Mutating a minibinder against a DUF4874 domain-containing protein

The target is a DUF4874 domain-containing protein from leotiomyceta.

Target sequence: MKVAGLLAFGAALQQAAAVGFTTYKQIYEGTDNSGEISYSEPDRSTTLFLYIQILPYGGDHSDIISDFKTLAQNYGSQGIAVIPRVRYGFANGTITTEPSSDILLPDVALFAGVFGNITDTIDIPVLQAGFLGEWGEWHDGPYCQARGTADTAEDLEIKGEVVKTLQTSGLKVALRYPQDHSALVNGTRAVTLHDDCIFDGGFGGTDGGTWPTDDYDYWVAYTKEVASNNTFGGEGCNNAGDATYDWSDTSALCGSEGLAAYINSFEMAYLNDETPDPFETIFFGADDDATYAECIDAIQTALEQWS

Starting binder sequence: MTKEEAYEKLKEAFEEENGPMDEELQELFDFYHEEAVQMEGVTDEQYELIMEAVLHKLKWIMKKRA

Nothing here has been measured: every structure and every effect on binding is a computed prediction.

The starting binder is the first template, and its Q46, in helix 3, rests against Y57 of the target. What does Q46->K do? Computed binding goes up, and this variant becomes the template. K46 still lies against Y57, while binder Y32 loses its contact with target T94 and binder M39 its contact with target F90. A positive charge may suit this generally acidic target, but the contacts themselves do not explain the gain.

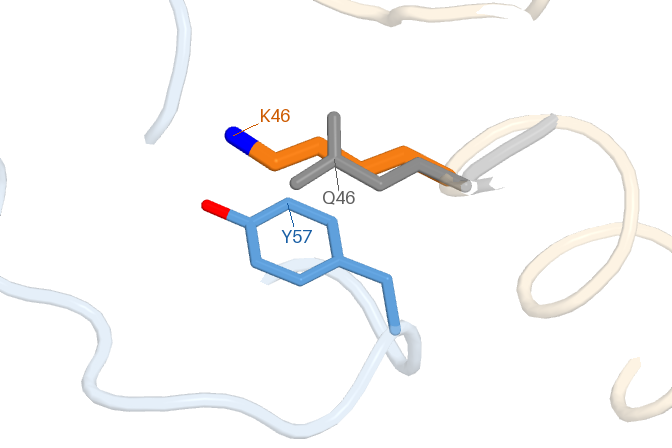
Q46->K beside target Y57, with the old side chain in gray, the new one in orange and the target in blue. Only one of the repeated predictions is pictured each time, with dashes for its possible hydrogen bonds; the text goes by what most predictions agree on, which may be fewer bonds.

Binder W60, in helix 3, lies against target D140, G141 and P142 and hydrogen bonds to the G141 backbone. How does W60->Y fare? The mutation is computed to be favorable and joins the template. Y60 touches the same stretch of loop, but its hydrogen bonds go to D140 and the backbone of target A146. Tyrosine probably works here by keeping an aromatic face on the loop while offering a hydroxyl to new partners.

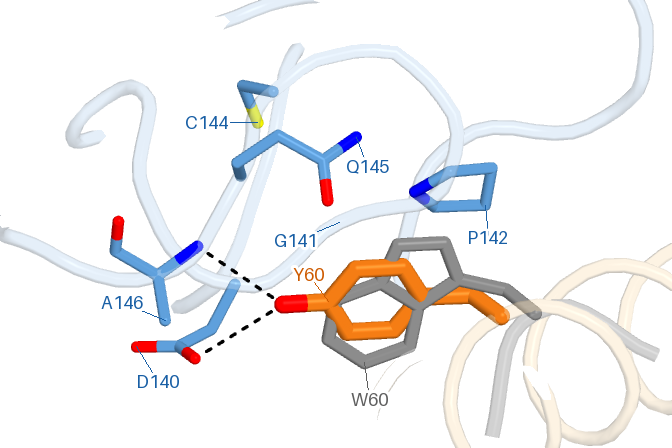
W60->Y with target D140, G141, P142, C144, Q145 and A146.

Binder E40, in a loop, has no steady contact with the target. Binder H56, in helix 3, hydrogen bonds to the backbones of target E98 and S100 and nestles among P99, S100, P142 and Y143. What happens when E40->R and H56->Y are made together? Computed binding goes down sharply, and the template stays as it is. The binder can no longer be placed reliably on the target. Losing the well-connected histidine is a plausible cause, but this variant alone cannot separate the two mutations.

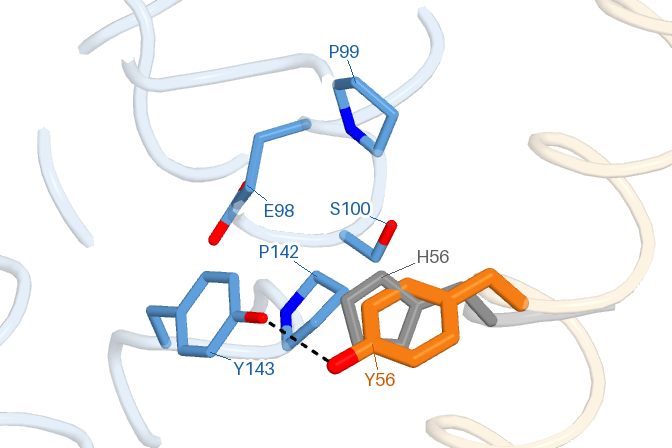
H56->Y with target E98, P99, S100, P142 and Y143.

In helix 2 of the binder, E35 leans on target F90 and hydrogen bonds to N92, while A36 only grazes F90. What is the effect of E35->L together with A36->L? The pair is computed to be strongly unfavorable and is dropped. The prediction gives no dependable arrangement from which to read contacts. Leucine cannot make the hydrogen bond to N92, and extra bulk at position 36 may crowd F90, so either mutation could be responsible.

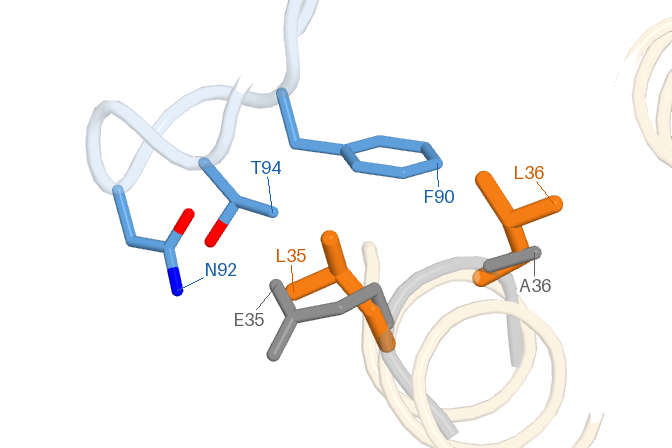
E35->L and A36->L laid onto the template's pose, with target F90, N92 and T94.

The template's Y60 covers target D140, G141 and P142 and hydrogen bonds to D140 and A146. Does Y60->I help or hurt? It brings computed binding down a long way, so Y60 stays. How this variant sits on the target is uncertain. Isoleucine has neither the flat ring nor the hydrogen bond donor that tyrosine and tryptophan share, which suggests that hydrophobicity alone is not enough for this loop.

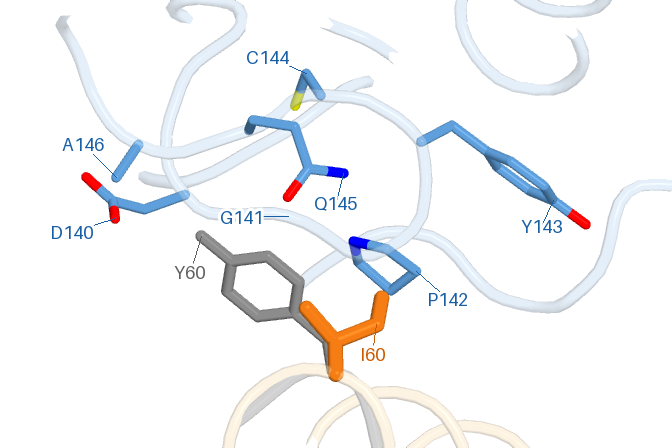
Y60->I laid onto the template's pose, with the target loop from D140 to A146.

Binder K57, in helix 3, only brushes target I95, T97, E134 and P142. What follows from K57->E? The charge reversal is computed to be highly unfavorable, and the template keeps its lysine. No well-defined complex emerges. A likely reason is repulsion between the new carboxylate and target E134, since charges act on each other even where side chains hardly touch.

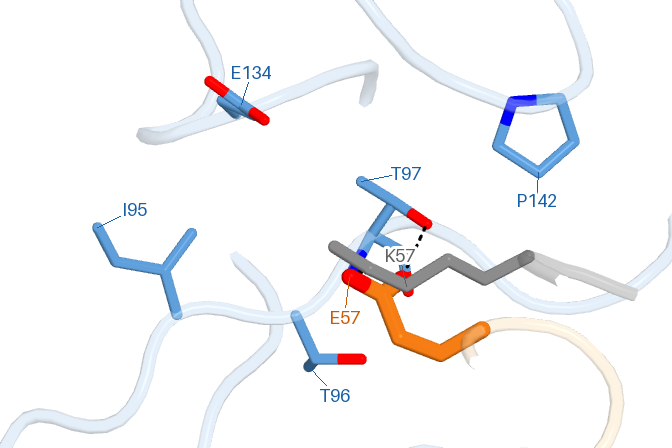
K57->E with target I95, T96, T97, E134 and P142.

Binder H56 bridges two target loops, bonding to the E98 and S100 backbones on one and touching P142 and Y143 on the other. What does H56->Y do on its own? Computed binding goes down steeply, and H56 is retained. The binder again has no trustworthy position, so this mutation is damaging even without E40->R. Tyrosine is probably too long for the site, and its hydroxyl is unlikely to reproduce the bonding geometry of the histidine ring nitrogens.

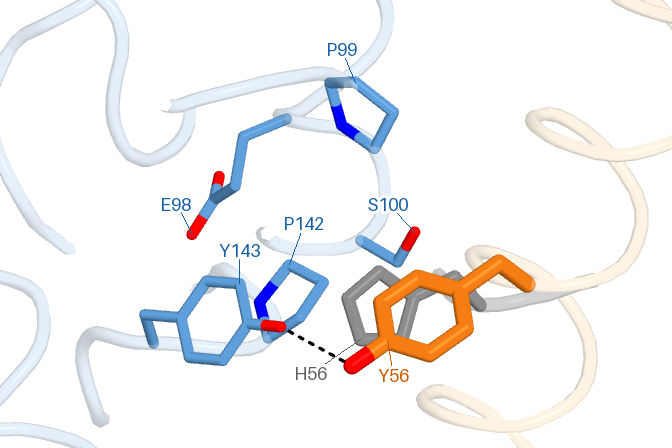
H56->Y as a single mutation, with target E98, P99, S100, P142 and Y143.

And what of E40->R alone, at the binder loop position with no steady target partner? This too is computed to be strongly unfavorable, and it is not kept. R40 does form a hydrogen bond to the backbone of target T31, so the contacts do not account for the loss. A new contact is evidently no guarantee of a better design.

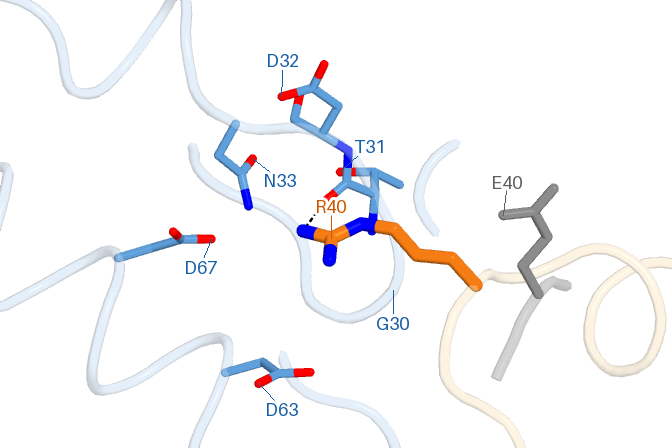
E40->R with target G30, T31, D32, N33, D63 and D67.

Binder E35 touches target F90 and hydrogen bonds to N92. How does the design respond to E35->Q, which keeps the shape and removes the charge? Computed binding goes far down, leaving the template unchanged. The variant's placement is too uncertain to assign contacts. Because glutamine is similar in size and can still hydrogen bond, the result suggests that the carboxylate itself matters, perhaps as a stronger acceptor for N92.

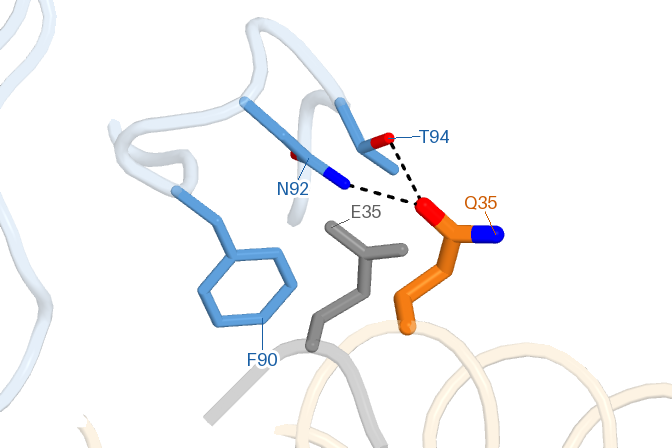
E35->Q with target F90, N92 and T94.

What if the same glutamate, next to target F90 and N92, gives way to an aromatic ring through E35->F? The mutation is computed to be very unfavorable, and E35 remains. The prediction settles on no clear binding mode, so there is no evidence of stacking on F90. The leucine, glutamine and phenylalanine variants all fit a need for the carboxylate here, although leucine appears only alongside another mutation.

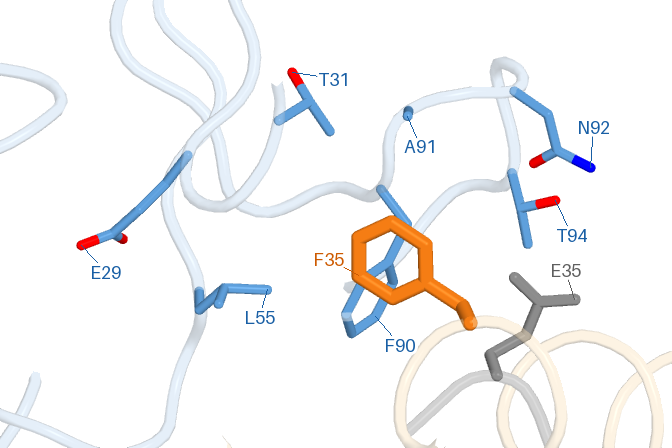
E35->F with target E29, T31, L55, F90, A91, N92 and T94.

Near the end of helix 3, binder K64 forms a salt bridge with target D140. Which way does K64->Q move the design? Computed binding goes up, and the variant takes over as the template. Q64 trades the salt bridge for a hydrogen bond to target Q145. Elsewhere, binder E35 gains a hydrogen bond to target T94, and binder M39 loses contact with target G30. A salt bridge at the edge of an interface is often worth little because water competes for both charges, which may be why a neutral partner serves better here.

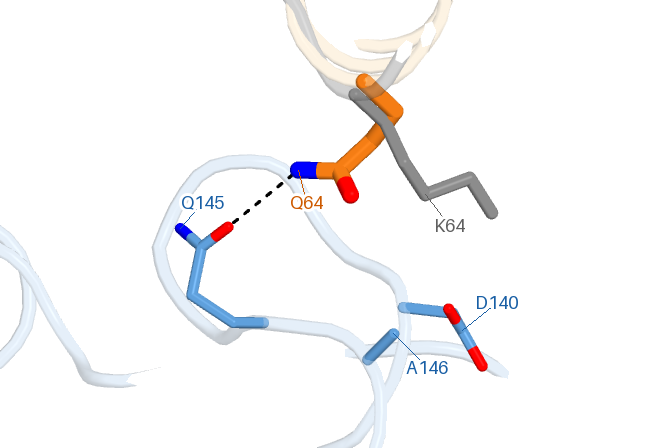
K64->Q with target D140, Q145 and A146.

M39, in a binder loop, sits against target L55, F90 and A91. What comes of M39->L? Computed binding is essentially unchanged, and the template keeps methionine. L39 holds on to L55 and F90 but no longer reaches A91. The two hydrophobic side chains appear to do much the same job on this patch.

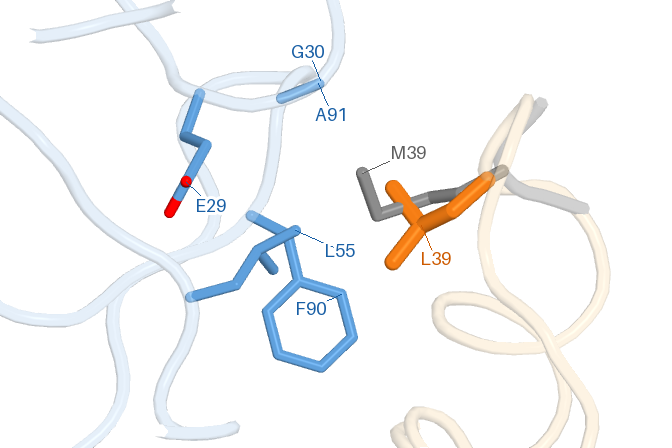
M39->L with target E29, G30, L55, F90 and A91.

Binder M39 thus still touches target L55, F90 and A91, while binder Y60 lies along target D140 to P142 and hydrogen bonds to D140 and A146. What is the result of combining M39->Q with Y60->W? The combination is computed to be favorable, and both mutations enter the template. Q39 stays against L55 and F90 and adds hydrogen bonds to the backbones of target G30 and A91. W60 covers D140 to P142, recovers its bond to the G141 backbone, and both touches and hydrogen bonds to target Q145. Binder K57 also settles against target T97.

Glutamine may help by pairing with backbone groups while keeping much of methionine's packing. Tryptophan, though behind tyrosine when the binder has K64, may fit better with Q64 nearby. Neither mutation is tested alone on this template, so the gain cannot be assigned to one of them.

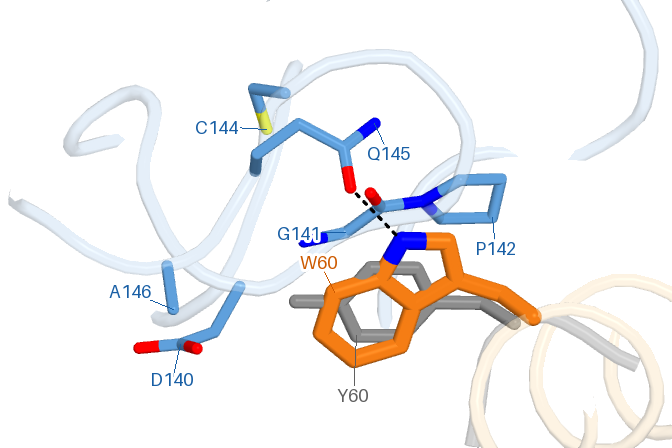
Y60->W with target D140, G141, P142, C144, Q145 and A146.

Binder A53, in helix 3, fits against target P56 and P99. How does A53->G turn out? Computed binding goes down by a wide margin, so alanine stays. G53 loses P56 and scarcely reaches P99, and binder I50 loses its contact with target L55. The alanine methyl group probably fills a small space between the prolines, and glycine may also loosen the helix that carries much of the interface.

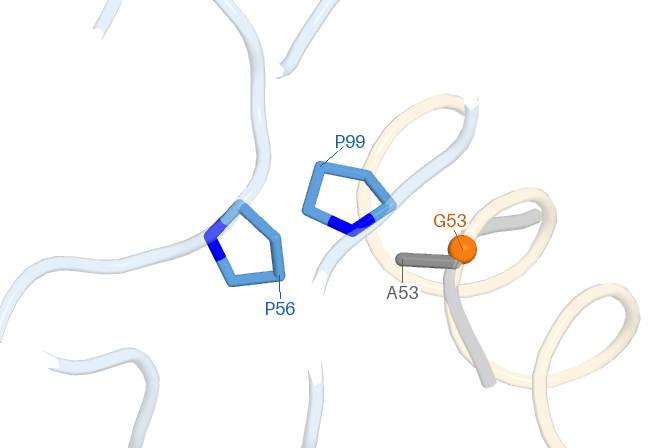
A53->G with target P56 and P99.

The best design overall carries M39->Q, Q46->K and K64->Q, with position 60 back at its original tryptophan. Its computed binding is far above that of the starting binder, and its interface is predicted with confidence.

Final binder sequence: MTKEEAYEKLKEAFEEENGPMDEELQELFDFYHEEAVQQEGVTDEKYELIMEAVLHKLKWIMKQRA

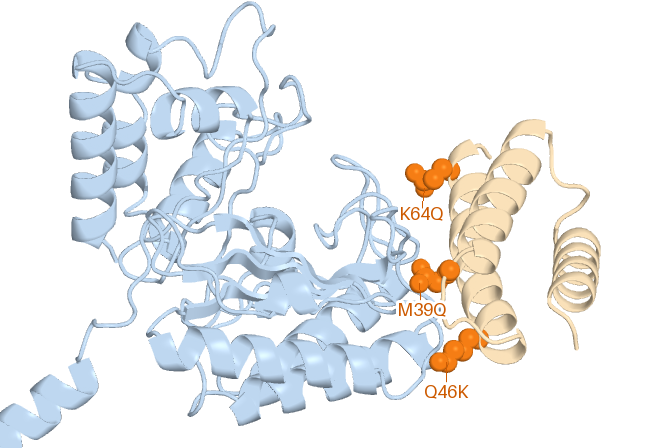
The whole final complex, with the target in pale blue, the binder in pale orange and the side chains that differ from the start as orange spheres.

The predictions favor a binder that lays two helices across the target's loops, covering aromatic and proline side chains while hydrogen bonding to exposed backbone. On binder helix 2, they favor glutamate at 35, facing target F90, N92 and T94. On helix 3, they favor alanine at 53 against target P56 and P99, histidine at 56 for the E98 and S100 backbones, and lysine over glutamate at 57. Binder position 60 does well with an aromatic hydrogen bond donor, tryptophan or tyrosine, over target D140 to P142. Binder F31, Y32, L49 and I50 complete the packing around target Y57, F90 and T94, though no variant tests them.

Around this core, the predictions prefer lysine at binder position 46 beside target Y57 and glutamine at 64 near target Q145. They also favor glutamine at 39, at least together with W60. The changes they argue against are removing the carboxylate at 35, placing arginine at 40, trimming 53 to glycine, enlarging 56 to tyrosine, reversing the charge at 57, and replacing the ring at 60 with isoleucine.